# Nanobody substitutions against a nuclear transport factor 2 family protein

The target is a nuclear transport factor 2 family protein from the Sinorhizobium/Ensifer group, or possibly one domain of it.

Target sequence: MGTIDRAEIELPVQRQLEAYNARDIEAFMPWWADDCQYYAFPSTLLAGGAVEIRERHIERFKEPDLHGTVLTRIVVGNVVIDHETVARTFPEGKGEVDVVCIYEVENGKIAKAWFKISEQRHL

Starting nanobody, numbered sequentially along the chain: QVQLVESGGGLVRTGGSLRLSCAASGSISSIFPMKWYRQAPGLQREWIATIFSSGSTIYASSVEGRFTGSRENEETVYLYLNNLEPEDTAVYYCEVEDFYTIEIYWGQGTQVTVSS

Here is the predicted structure of the unmutated complex.
Amino acid sequence: MGTIDRAEIELPVQRQLEAYNARDIEAFMPWWADDCQYYAFPSTLLAGGAVEIRERHIERFKEPDLHGTVLTRIVVGNVVIDHETVARTFPEGKGEVDVVCIYEVENGKIAKAWFKISEQRHL
Amino acid sequence: QVQLVESGGGLVRTGGSLRLSCAASGSISSIFPMKWYRQAPGLQREWIATIFSSGSTIYASSVEGRFTGSRENEETVYLYLNNLEPEDTAVYYCEVEDFYTIEIYWGQGTQVTVSS
């Protein structure tokens, strides 16, 4: 019986995205494991553990139009891979990024995450 | 873009204290936490502290209680090293992320040597 419910695996990823788009740090944090390791792909640690993840997103959530849109989602076992387009506010003005987001989900929470920015566009 | 300069290292006896500083210059678009790492000869770099933009700091268990981080301003942080032991001998580096591009910048390092 090795089948994992895809909805259970997607849930923390989807809920943190909804909170991200609402810029709601308190709704965002429950979906991240306390010891989650948060990387720039492939191996550069950006934030180690929930305290750093919280502080990082408090800063990111200051961007007024921050919004991630999932274009494609792949679920393989306990891994979720999202291609997102994210609306951003850069020092020089509004822009967008394409990002590949990889999440490893354990016990209803994100245990590890990797992000690779592929393209950045300024408007 | 961003350049980081560490200073304050030196030779000190066991039980002694030092204050390290890290100053960033160039583009100031990054407002994310500055981190301290160290590297002893033949070992990989070891994370030791993260100093958030608010000034609050978290530490690796190996240094908690002995090291204290603080932030003077957006561009300058300190690391106070107390009760130093020979095992603390290392080159100490600071690191900052360009929060918009997620690029990582490192300083050149400052040597700390703890003698018995």

Every structure and effect described here comes from a predictive model, and real binding may differ.

## The CDR loops against the target's helix and loops

If the F52H/T101D candidate were built, would it bind better than the starting design, our reference? Probably not; it is predicted to fall far short. In the reference, F52 of the binder's CDR2 lies against the target's helix at V51, E52 and E55, while T101 in CDR3 only grazes target I117. The candidate has no reliable placement on the target. A smaller, more polar ring may cover the helix poorly, but the added charge could equally be responsible.

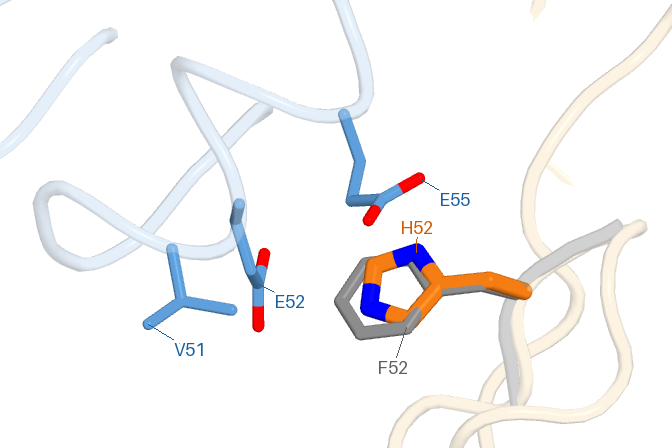
F52H overlaid on the reference pose near target V51, E52 and E55, with the old side chain gray, the new one orange and target residues blue. Only one of the repeated predictions is pictured each time, with dashes for its possible hydrogen bonds; the text goes by what most predictions agree on, which may be fewer bonds.

Does S29L sacrifice binding strength? Yes, the model expects a large loss. The binder's S29, in CDR1, rests against P91 in a target loop, and with leucine there the model cannot settle on a binding position. A greasy side chain might seem a good partner for proline, but perhaps this spot has room only for a small one.

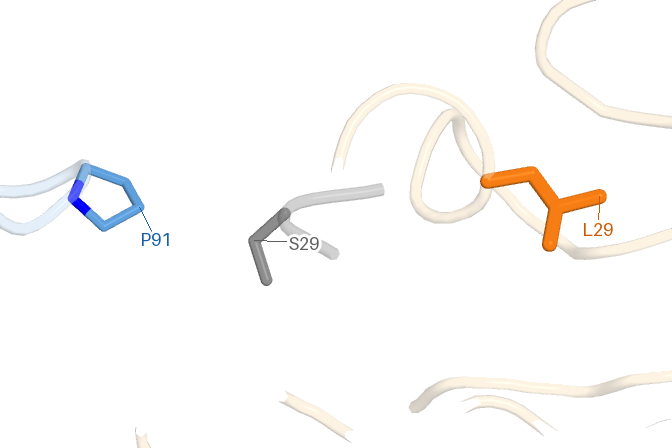
S29L overlaid on the reference pose beside target P91.

How does F99V/Y100E alter the way the binder recognises the target? Predicted recognition becomes far worse. In CDR3, F99 lies along target R56, E59 and R60, with a backbone hydrogen bond to R60, while Y100 leans on target F90 and P91. Both rings go at once, and no dependable complex emerges. Lost contact surface is a plausible cause, though we cannot apportion the blame.

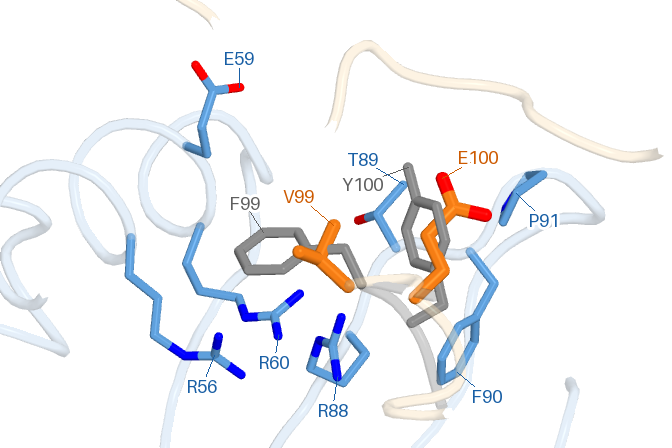
F99V/Y100E overlaid on the reference pose near target R56, E59, R60, F90 and P91.

Would S53T hurt how this binder sticks to the target? Likely no real effect, by the model's account. The binder's S53, in CDR2, only brushes target E59, and threonine makes no consistent contact. This position seems peripheral enough to accept an extra methyl group, and the reference keeps serine.

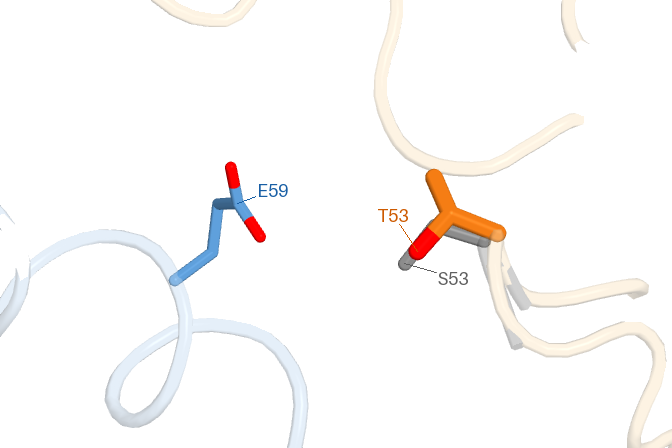
S53T near target E59.

Suppose we made F52G/Y100W: would it outdo the reference? Probably not; it is expected to bind far less well. Glycine removes the ring that covers target V51, E52 and E55, and tryptophan puts a bulkier one where Y100 meets target F90 and P91. The binder's placement becomes uncertain, and either substitution could be the reason.

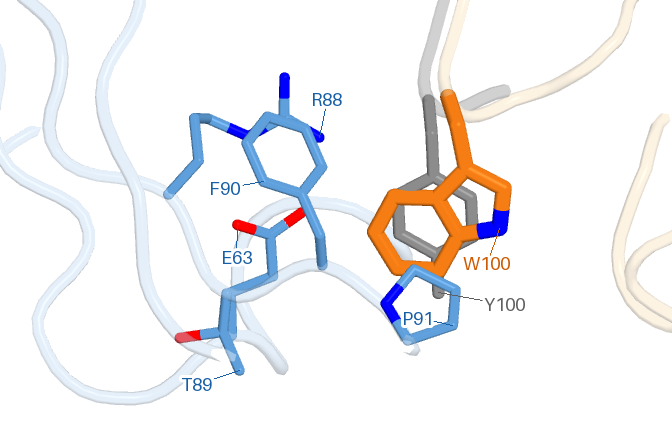
Y100W among target E63, R88, T89, F90 and P91.

## CDR3 and the target's R60

Does Y100L cost binding strength? Yes, a great deal in the prediction. This time the binder's position 100 changes alone, and that is enough to leave the model without a convincing complex. Leucine is hydrophobic, but it lacks tyrosine's flat ring and hydroxyl. We can infer that the target's F90 and P91 call for something more specific than grease.

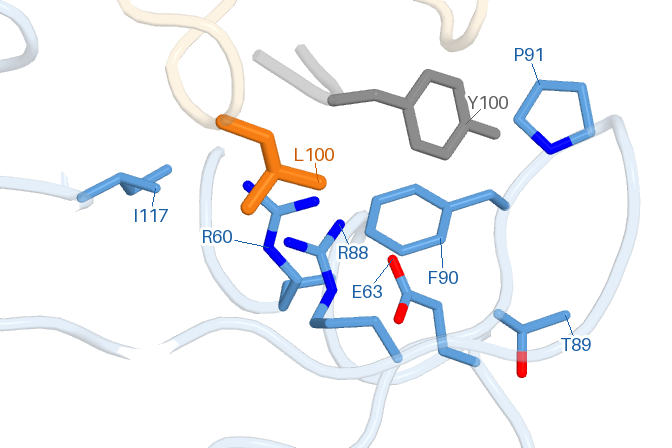
Y100L overlaid on the reference pose near target R88, T89, F90 and P91.

What does F99Y do to recognition of the target? Modelled recognition improves. Phenylalanine lay along target R56, E59 and R60; tyrosine stays against R60 and hydrogen-bonds with both R60 and E63. The added hydroxyl probably suits this charged patch by offering a polar partner while preserving the ring. Elsewhere, the binder's F32, E97 and I102 gain contacts with target E59, L46 and A40, respectively. This candidate becomes the reference.

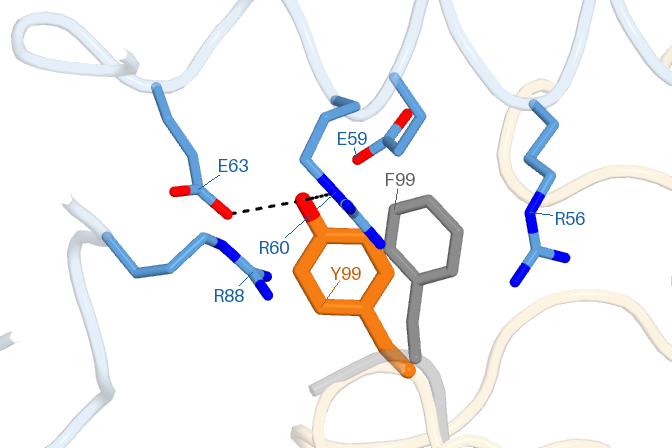
F99Y among target R56, E59, R60 and E63.

Would I102N weaken the binder's hold? Probably not; the prediction is about even. The binder's I102, in CDR3, touches A40, L46 and I117 on the target's strands, and asparagine keeps only L46. Binder I31 gains a contact with target E59, while F32 loses that residue and I104 loses target L46. Apparently position 102 need not be hydrophobic, though isoleucine stays in the reference.

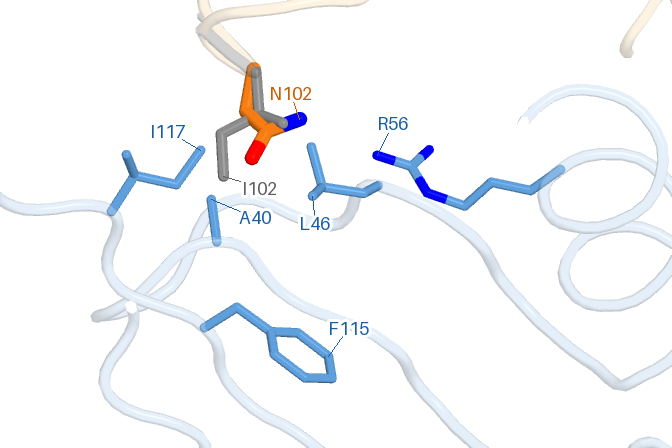
I102N near target A40, L46 and I117.

If F52P/Y99P were built, would it beat the reference? Most likely not; the model puts it far behind. The binder gives up F52's contact with target E52 and E55, along with Y99's hydrogen bonds to target R60 and E63, and no trustworthy arrangement is found. Proline also constrains the backbone, so distorted loops may add to the loss of two rings.

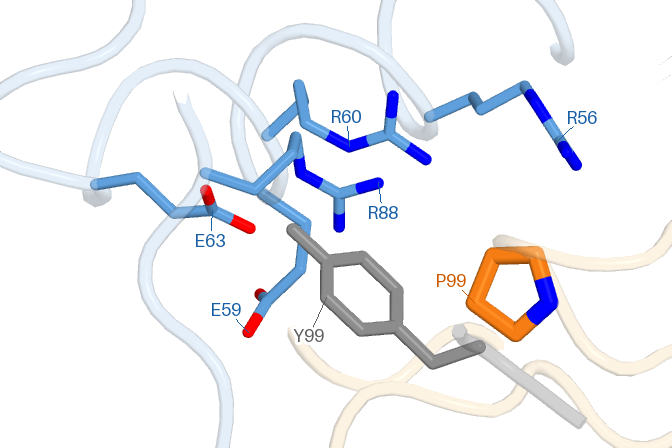
Y99P overlaid on the reference pose near target R60 and E63.

## Charges along the target's helix

Does S56G/E97G give up binding strength? Yes, the predicted loss is large. The binder's S56, in CDR2, makes only glancing contact with target E55, but E97 in CDR3 forms a salt bridge with target R56 and touches L46. Neither glycine keeps a lasting contact, and binder F32 and I104 lose target E59 and L46, respectively. The missing salt bridge is the likelier cause, although the pair does not isolate it.

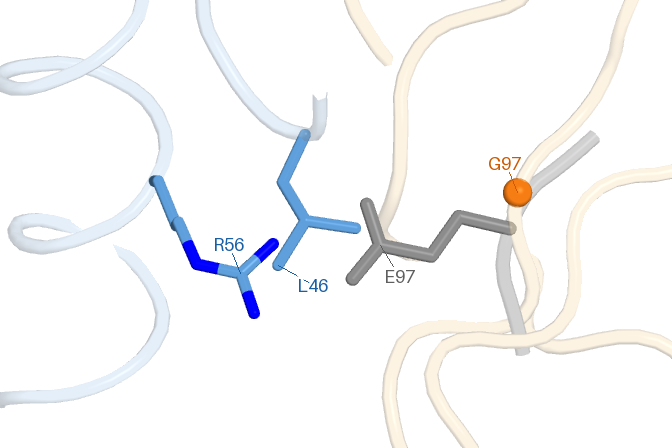
E97G near target L46 and R56.

How does S56R/I102E change recognition? It is predicted to improve. Where serine hardly reached target E55, the binder's new R56 forms a salt bridge with it. At binder position 102, glutamate gives up target A40 and L46, keeps I117, and forms salt bridges with the target's R56 and R60. Binder E97 also loses its contact with target L46. Each new charge meets its opposite, which plausibly explains the gain, and both substitutions enter the reference together.

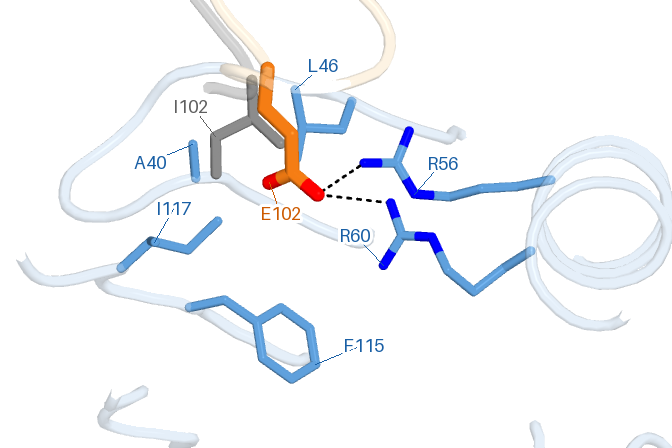
I102E among target A40, L46, R56, R60 and I117.

Would Y99K/E102L hurt the binder's grip? Yes, it is predicted to hurt. The binder's K99 trades tyrosine's hydrogen bonds with target R60 and E63 for a salt bridge to E59. L102 recovers the hydrophobic contacts with target A40 and L46 but cannot pair with the two arginines. Binder E97 regains target L46, while T50 loses its hydrogen bond and contact with target E52. The new interactions seem not to repay those surrendered.

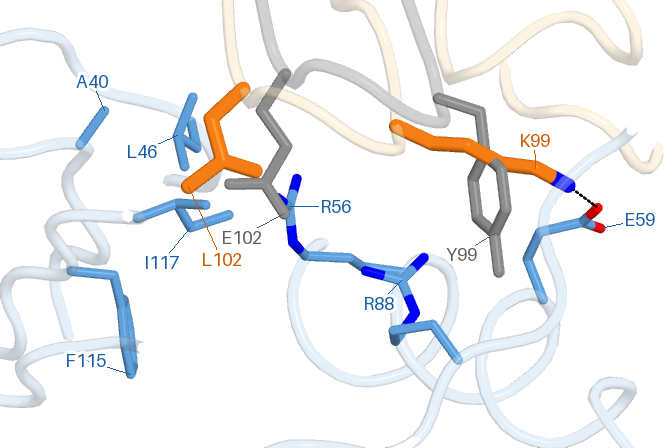
Y99K/E102L near target A40, L46, R56, E59 and I117.

Assuming F52L/R56N were made, would it bind better than the reference? Probably not; it is expected to fall short. The binder's L52 still touches target E52 and E55 but misses V51, which phenylalanine reached. Asparagine at binder position 56, shorter than arginine and uncharged, loses the salt bridge to target E55. Both changes thin out CDR2's contact with the helix, and either may matter.

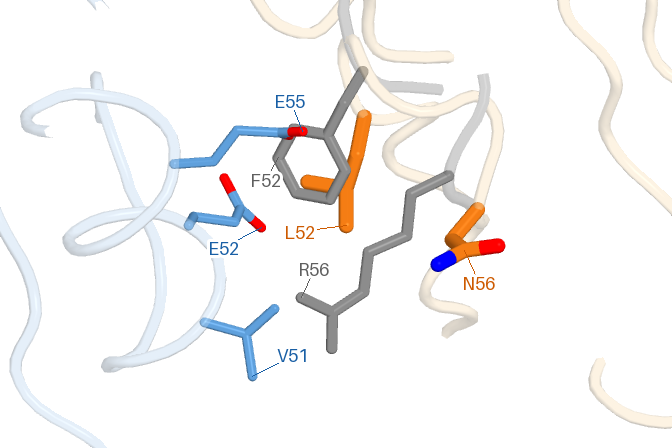
F52L/R56N beside target V51, E52 and E55.

## The target's strands and the neighbouring helix

Is binding strength sacrificed by I104L? No, predicted strength is about the same. At this CDR3 position, leucine meets the same target strand residues as isoleucine, T44 and L46, and binder E102 picks up a contact with L46. The surface seems indifferent to where the side chain branches. The reference is unchanged.

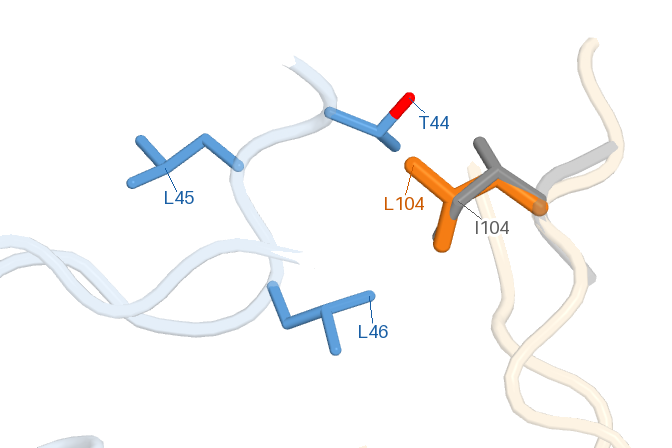
I104L against target T44 and L46.

How is recognition affected by Y99F/Y100E? It worsens sharply in the model, and the binder docks differently. F99 now lies against target I117 and E119, in place of tyrosine's partners R60 and E63. E100 only skims target A40 and F41, where tyrosine met F90 and P91. Since phenylalanine at 99 supported the original arrangement, we may suspect Y100E more, though it is not tested alone.

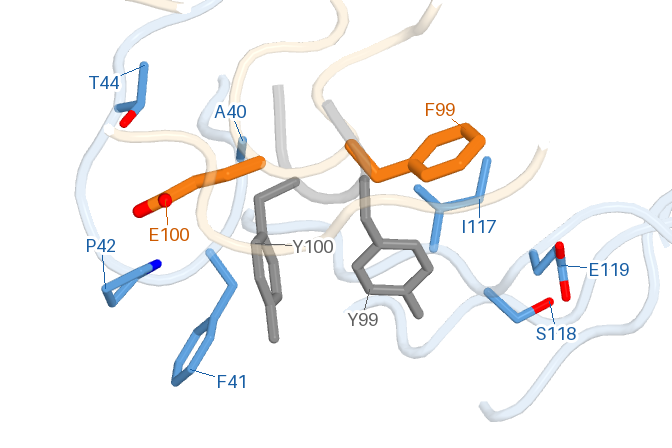
Y99F/Y100E near target A40, F41, I117 and E119, with the reference binder overlaid on the new pose.

Would F32L/F52Y harm the way the binder sticks? Yes, the model expects it to do so badly. In CDR1, F32 touches target R56 and E59, whereas leucine finds no regular partner. The binder's Y52 keeps only target E55, losing V51 and E52. Binder E102 gains target L46, but T50 loses its hydrogen bond and contact with target E52, and I58 loses V51. The extra hydroxyl may push CDR2 away from the helix, although F32L clouds that reading.

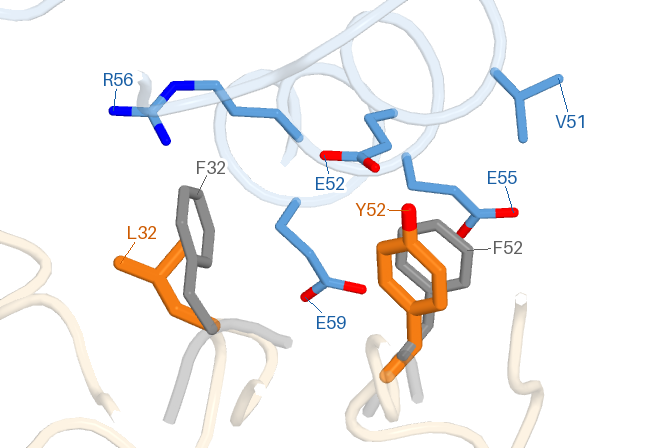
F32L/F52Y along target V51, E52, E55, R56 and E59.

Were E102G built, would it surpass the reference? Probably not; it is predicted to do far worse. Glycine removes the binder's salt bridges to target R56 and R60 and its contact with I117, and the binder shifts to another orientation. Isoleucine and asparagine managed without those bridges, so lost charge may be only part of the story. The loop may also need a side chain here to fill space or limit its flexibility.

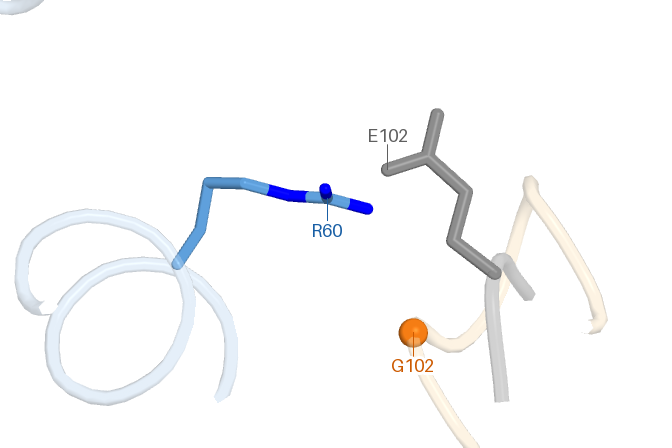
E102G near target R60, with the reference binder overlaid on the new pose.

Does F32D/I104V sacrifice binding strength? No, predicted strength improves. The binder's D32 gives up the ring's contacts with target R56 and E59 and sits close to E59, a like charge. V104 keeps target T44 but loses L46. Meanwhile binder E102 gains target L46, binder R56 adds close contact with target E55, and F52 loses target V51. These contacts do not readily explain the gain, and neither substitution can be credited alone. Both are carried into the reference.

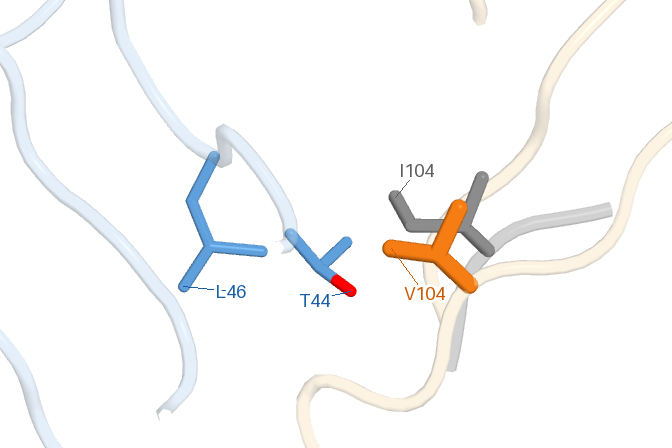
I104V near target T44 and L46.

## CDR3 and the target's F90–P91 loop

How does Y100F alter recognition of the target? Predicted recognition is far worse. The binder adopts a different orientation, with F100 against target A40, L46, F115, K116 and I117 and its backbone hydrogen-bonded to target R56, instead of beside F90 and P91. A longer list of neighbours need not mean a better complex. Only a hydroxyl has gone, so it presumably helps select the original arrangement, though tyrosine's contacts do not show how.

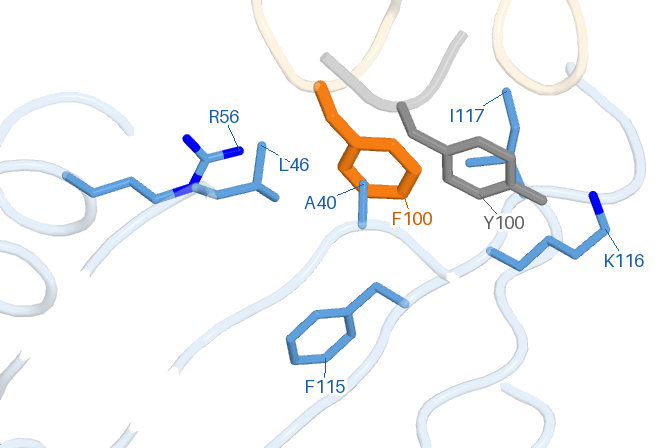
Y100F among target A40, L46, R56, F115, K116 and I117, with the reference binder overlaid on the new pose.

## What the target asks of a binder

The best design overall carries F32D/S56R/F99Y/I102E/I104V. It is predicted to bind far better than the starting nanobody, and its interface is modelled with confidence.

Its sequence: QVQLVESGGGLVRTGGSLRLSCAASGSISSIDPMKWYRQAPGLQREWIATIFSSGRTIYASSVEGRFTGSRENEETVYLYLNNLEPEDTAVYYCEVEDYYTEEVYWGQGTQVTVSS

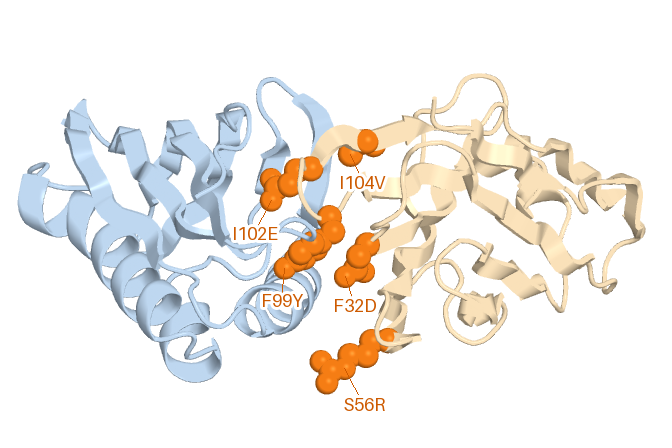
The whole complex, with the target pale blue, the binder pale orange and side chains that differ from the start shown as orange spheres.

The predictions favor two tyrosines in the binder's CDR3: Y99 to hydrogen-bond with target R60 and E63, and Y100 to lie against target F90 and P91. Position 100 looks especially strict, since even phenylalanine fares far worse.

They also favor complementary charges along the target's helix. The binder's E97 pairs with target R56, its E102 with target R56 and R60, and its R56 with target E55. Phenylalanine is the safest choice at binder position 52, though every replacement there comes with a second substitution. Binder K35, T50 and I58 are never varied, but supply a hydrogen bond to the backbone of target L46, a hydrogen bond to E52, and contact with V51 and E52, respectively.

There is more latitude at binder position 53, which accepts serine or threonine, and at 104, which accepts a medium or small aliphatic side chain. Aspartate at 32 is favored in company with V104, for reasons that remain unclear. The predictions argue against leucine at binder position 29, glycine at 102, any of the tested replacements for Y100, and combinations that strip away the aromatic rings or salt bridges facing the helix.